Target, a DUF3500 domain-containing protein from Actinomycetes: MDRVTPHFVGSEPARIGNGPRSGHRLLGPEEDLARRLVTSLHGTARASAVFAAVLPDGILTRAAPFADPGLLPAGLAYDRLAPGQQHLLERLVRRYLDRAPAAYARECWSDAVARGLSTVSFAWAGGLAPGDRHYYCVRAPDFLIEYDNTQDDGNHAHSVWRHVRHDWGADLLRGHYTERHA

Starting binder, a 69-residue miniprotein: QTFTLDIALSSESLFKRGYTEEEKKKLLRDYARFLVGDDEIVIEKLKFKELPGNIVFGRLKIRFKDDLN

Computed backbone of the complex, before any changes:
Amino acid sequence: MDRVTPHFVGSEPARIGNGPRSGHRLLGPEEDLARRLVTSLHGTARASAVFAAVLPDGILTRAAPFADPGLLPAGLAYDRLAPGQQHLLERLVRRYLDRAPAAYARECWSDAVARGLSTVSFAWAGGLAPGDRHYYCVRAPDFLIEYDNTQDDGNHAHSVWRHVRHDWGADLLRGHYTERHA
Amino acid sequence: QTFTLDIALSSESLFKRGYTEEEKKKLLRDYARFLVGDDEIVIEKLKFKELPGNIVFGRLKIRFKDDLN
């Protein structure tokens, strides 16, 4: 499996309720890293990151045929974060990238670093406490990340990672053009 | 206990040459095992759908092996 882009991973239930794995959350790290980041923010930084108290109706980009980070709220830029908060954002991004096979994951991360992490931003909506329904996203020039647990009282989680140029945005129309001109 | 894992993915190989329906289903099952743990799950059902842009979608009903009797 070479360049696999796992655009969407959803888990229902988000938290396993019974059996040997009771309490396990498949998307636990995705939730916990982002919550650690947003709860570490204060003052104007938190005000910039938390773009709404009212939750969006789930994943904002779900209907878009192409990865378009411009559809996401601007949020709080990486350069506005303290070093420990920058580390948390990096861990969050890498959690998503590491869903891909290792060689491709390393390529995506290397490209993000080479482009400069200053263009990466984080945004949150909803409650800050564990168990609260919430949404967050990460916006970058080459990729976007979204997460929500707005359904089933927080027990149905959705997560999205989309790359602008790999297997999606840049090449989507190629399939259509080839089919129409063949 | 079962849980539902929804996956939508694409790949360079899927985009460039296409796959048969059976290859696409295998890709989704293989990825689910990669994501959760190859030796930890039994995939009980797969509801398969193709989405625009050479995306494959799978809704998988999964049970952990240590949860089977």

The site centered on a target strand, T5 to E12, which paired with the binder's first strand. Around it lay the target's N-terminus, a loop bearing I16, P20 and R21, and patches around R99 and W168. All structures and binding changes here were computed by structure prediction, not measured.

The first variant was I7->M, and due to it the predicted interaction was undermined. Both side chains only grazed target F8, so local contacts did not explain the loss. Nearby, binder A8 lost its backbone hydrogen bond to target H7.

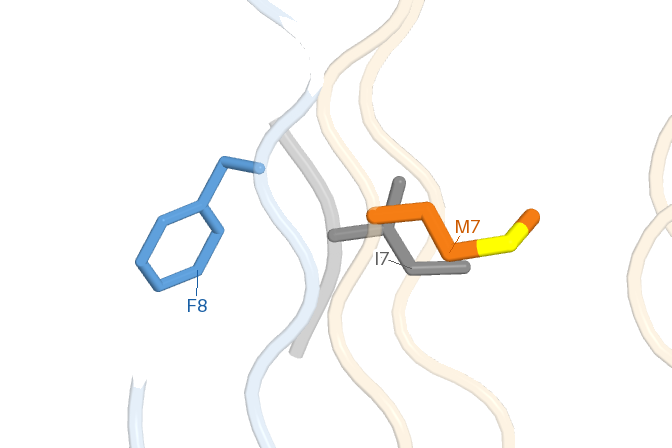
I7->M beside target F8, with the old side chain gray, the new one orange and target residues blue. The close-ups each come from a single predicted structure, whose polar contacts are dashed; the text goes by what most predictions agree on, which may be fewer bonds.

With D6->N/E12->F, the modelled binder held the target less firmly. Binder N6 kept the aspartate's contacts. Binder F12 packed against target W168 but gave up the glutamate's salt bridge and backbone bond to target R3, and the binder shifted. Losing that anchor may have outweighed the new packing.

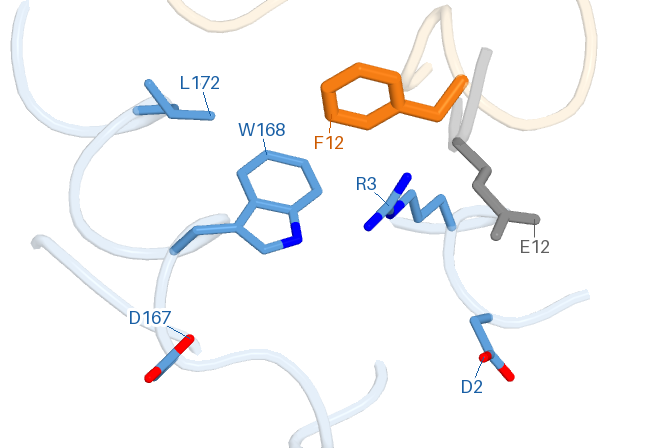
E12->F near target D2, R3 and W168.

Under F64->N/D66->E, predicted affinity fell sharply. Binder F64 had rested on target I16 and R21, while binder D66 had formed a salt bridge with that arginine. The variant could not be placed reliably, so neither mutation could be singled out.

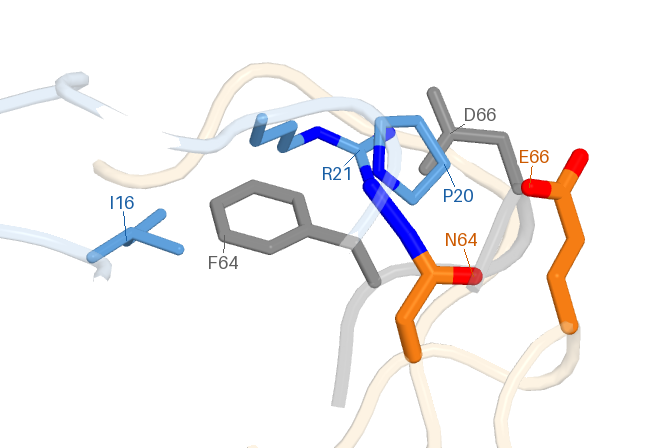
F64->N/D66->E near target I16, P20 and R21.

Following F64->Y, the complex showed essentially unchanged predicted binding. The tyrosine kept the packing on target I16 and R21 and added a hydrogen bond to target H24. The shared ring apparently mattered more than the hydroxyl, and the starting design remained the running best.

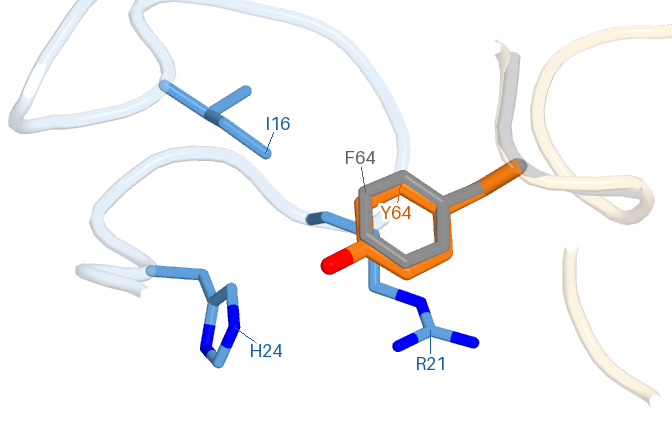
F64->Y near target I16, R21 and H24.

S10->T left the binder's computed hold about as it was, and was not retained. Threonine preserved the backbone bond to target T5 and the packing on target W168. The serine's hydrogen bonds to target H7 and W168 disappeared, suggesting that they were dispensable.

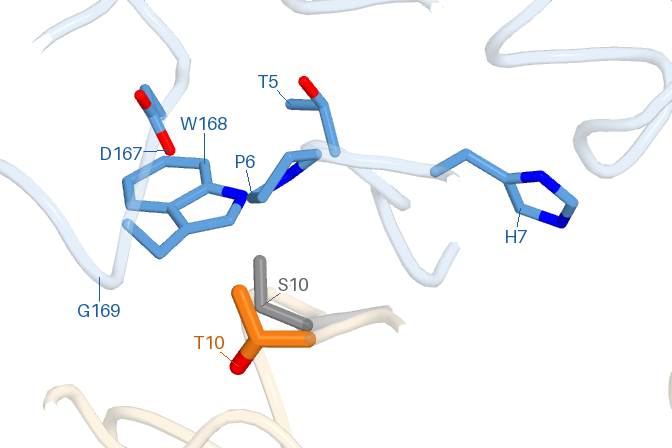
S10->T near target T5, H7 and W168.

Next came T2->F/F64->E, predicted to bind more loosely than the running best. Binder position 2 stayed at the fringe of target P13. Binder E64 left target I16 and formed a salt bridge with target R21, while binder D66 lost its own. The variant seemed to sacrifice nonpolar packing merely to exchange one ion pair for another.

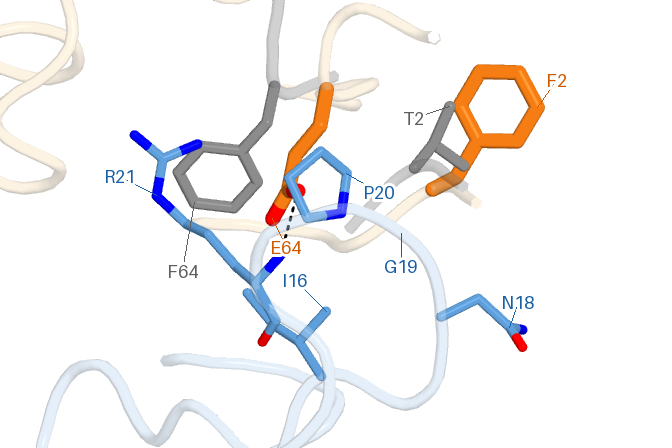
T2->F/F64->E near target I16, P20 and R21.

Due to Q1->M/D66->H, the modelled interaction was weakened. Binder M1 gained packing on target N18, but binder H66 lost the aspartate's salt bridge to target R21 and scarcely reached target P20. Removing the negative charge beside an arginine was a plausible cause.

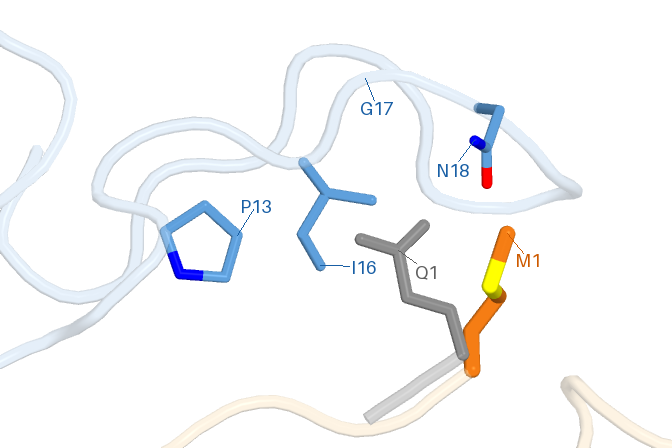
Q1->M near target P13, G17 and N18.

With I7->F/L9->V, the binder was predicted to hold the target far less firmly. Binder F7 only brushed the target strand, and the shorter binder V9 packed on target H7 instead of V4. The binder moved and lost backbone bonds to target T5 and H7, suggesting disturbed strand pairing.

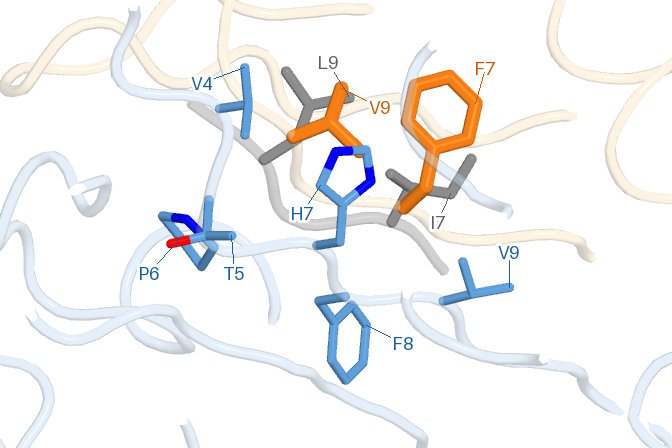
I7->F/L9->V near target V4, H7 and F8.

Under T4->N/S10->H, computed affinity moved downward. Binder N4 kept the backbone bond to target E12, and binder H10 added packing and a hydrogen bond at target T5. However, binder E12 lost its backbone bond and packing with target R3, perhaps displaced by the bulky histidine nearby.

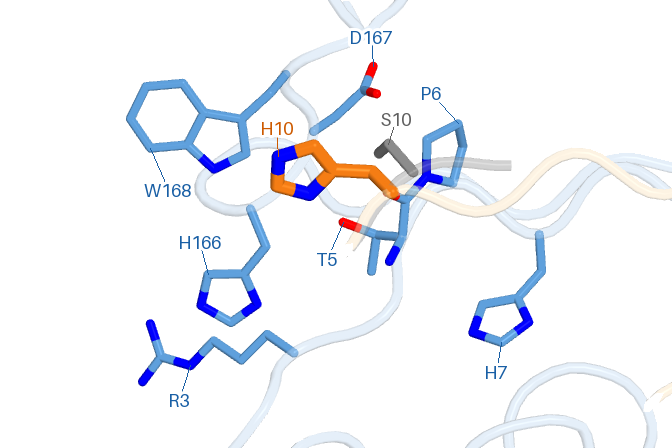
S10->H near target R3, T5 and W168.

Following Y31->F, the complex showed improved predicted binding. The tyrosine, on the binder's second helix, had packed on target M1, V4 and P6 and hydrogen-bonded to the backbone of target R99. Phenylalanine settled against target H7, V9 and R99 instead, and binder S10 gained a backbone bond to target P6. Without a hydroxyl to satisfy, the ring was presumably freer to find a snug fit. This variant became the running best.

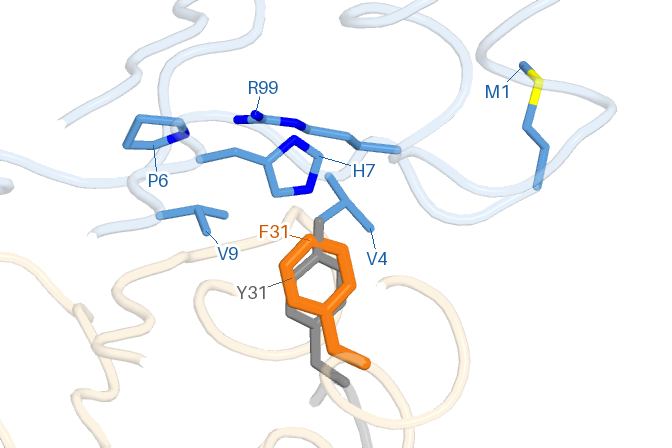
Y31->F near target V4, H7, V9 and R99.

A8->I/D67->G left the predicted hold far looser than that of the new running best. Binder A8 had both packed on target F8 and paired with its backbone, whereas binder D67 had hardly touched target P20. No reliable arrangement emerged, although crowding within the paired strands was a reasonable suspicion.

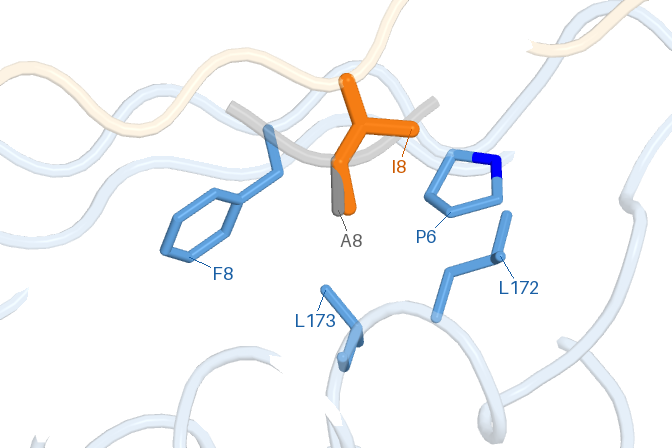
A8->I near target P6, F8 and L172.

A8->M was then evaluated alone and gave a much looser binder in the prediction. Methionine kept the contacts with target F8, but the binder lost hydrogen bonds to target R3, P6 and H176. Together with the isoleucine variant, this suggested that binder position 8 had room only for a small side chain.

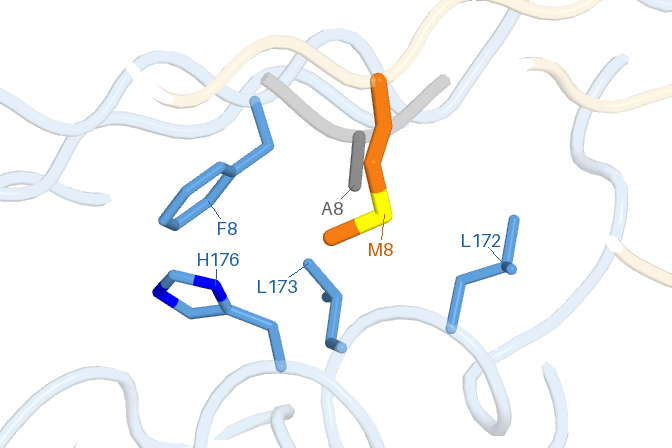
A8->M near target F8, L172 and H176.

Due to S13->D/I55->L, the computed interaction was undermined. Binder S13 had hydrogen-bonded to target D2; aspartate lost those bonds and put a like charge nearby. Binder L55 kept the packing on target G169 and L172 but lost target P6. Either change could have contributed.

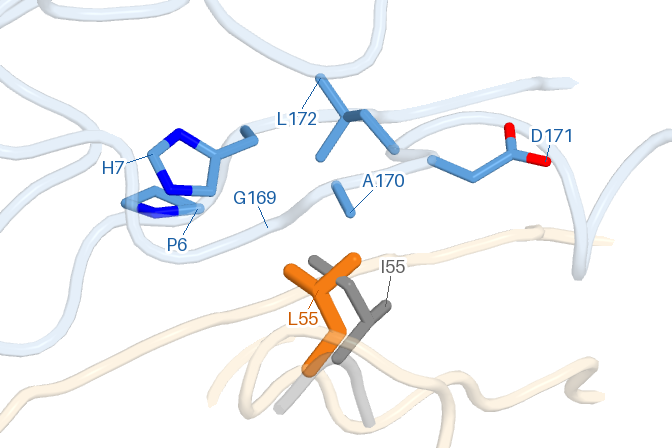
I55->L near target P6, G169 and L172.

With S13->T, the modelled binder held the target less firmly. Threonine still hydrogen-bonded to target D2 and also packed on it, but the bond from the binder backbone was gone. The extra methyl group may have spoiled a close fit available to serine.

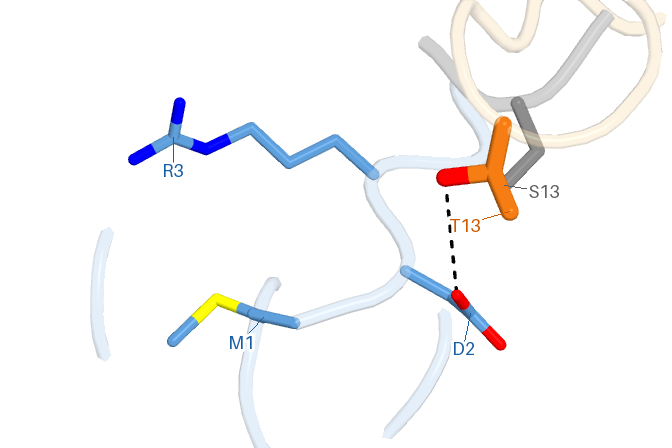
S13->T near target M1, D2 and R3.

Under S10->D/F15->W, predicted affinity dropped. Binder D10 gained a salt bridge to target R165 but lost its contacts with target P6 and W168. Binder W15 found no stable partner, whereas phenylalanine had packed on target W168. The binder shifted, and the new ion pair apparently did not compensate for leaving the target's tryptophan.

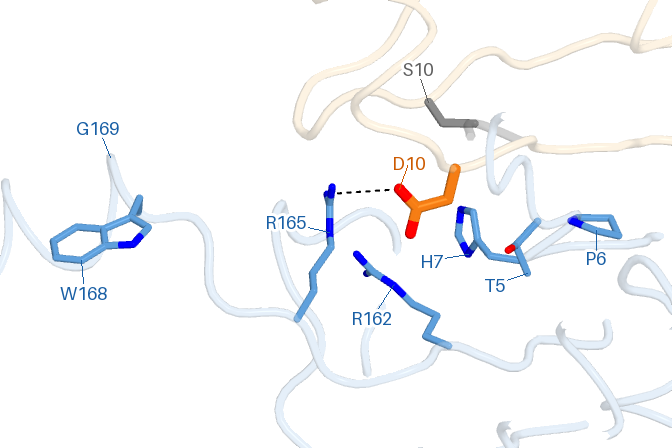
S10->D near target P6, R165 and W168.

Following T4->S/L35->F, the complex showed improved computed binding. Binder S4 kept the backbone bond to target E12. Binder F35 retained the leucine's packing on target V9 and R99 and also reached target L27. Fuller nonpolar contact may have helped, though the two mutations were not tested separately. Both entered the running best.

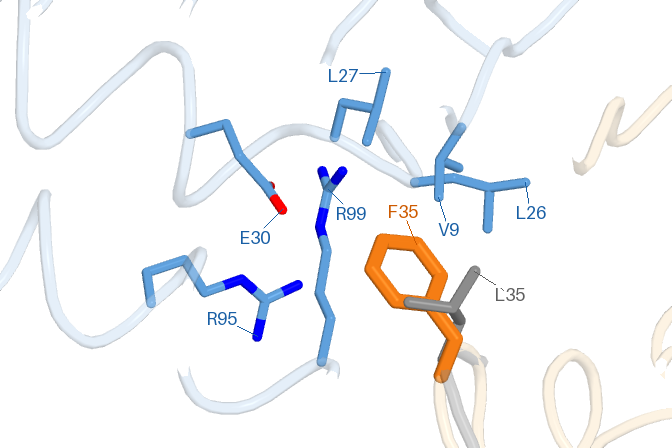
L35->F near target V9, L27 and R99.

L9->F/F35->I left the predicted hold tighter than that of the running best. Binder F9 placed a broader surface against the leucine's partners, target V4 and H7. Binder I35 gave up target L27, kept V9 and R99, and made a backbone hydrogen bond to target R95. Binder F31 lost its packing on target V9 and R99, while binder S4 gained a hydrogen bond to target R180. The gain may have come from this joint repacking, and both mutations were kept.

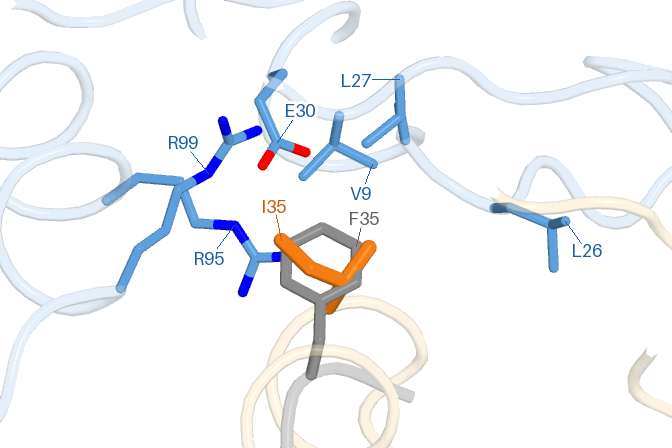
F35->I near target V9, L27, R95 and R99.

That variant was the best overall. It differed from the start by T4->S/L9->F/Y31->F/L35->I and was predicted to bind far better, with a confidently modelled interface.

Final binder: QTFSLDIAFSSESLFKRGYTEEEKKKLLRDFARFIVGDDEIVIEKLKFKELPGNIVFGRLKIRFKDDLN

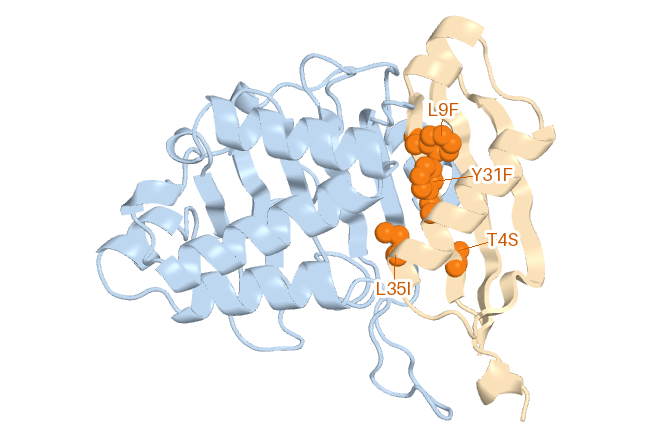
The final complex, with the target pale blue, the binder pale orange and side chains that differ from the start as orange spheres.

The predictions favored a binder whose first strand stayed closely paired with the target's, with alanine at binder position 8 against target F8 and serine or threonine at binder position 10 beside target W168. Nonpolar side chains suited the surface around target V4, H7, V9 and R99, with the best combination being binder F9, F31 and I35. Toward the edges, the favored designs kept binder E12 on target R3, binder S13 on target D2, binder F15 on target W168, an aromatic ring at binder position 64 on target I16 and R21, and binder D66 beside that arginine.

The predictions disfavored bulk at binder position 8 and, more mildly, methionine at 7, threonine at 13 and the tyrosine hydroxyl at 31. Variants that traded established packing for a new salt bridge also fared worse, although each carried a second mutation.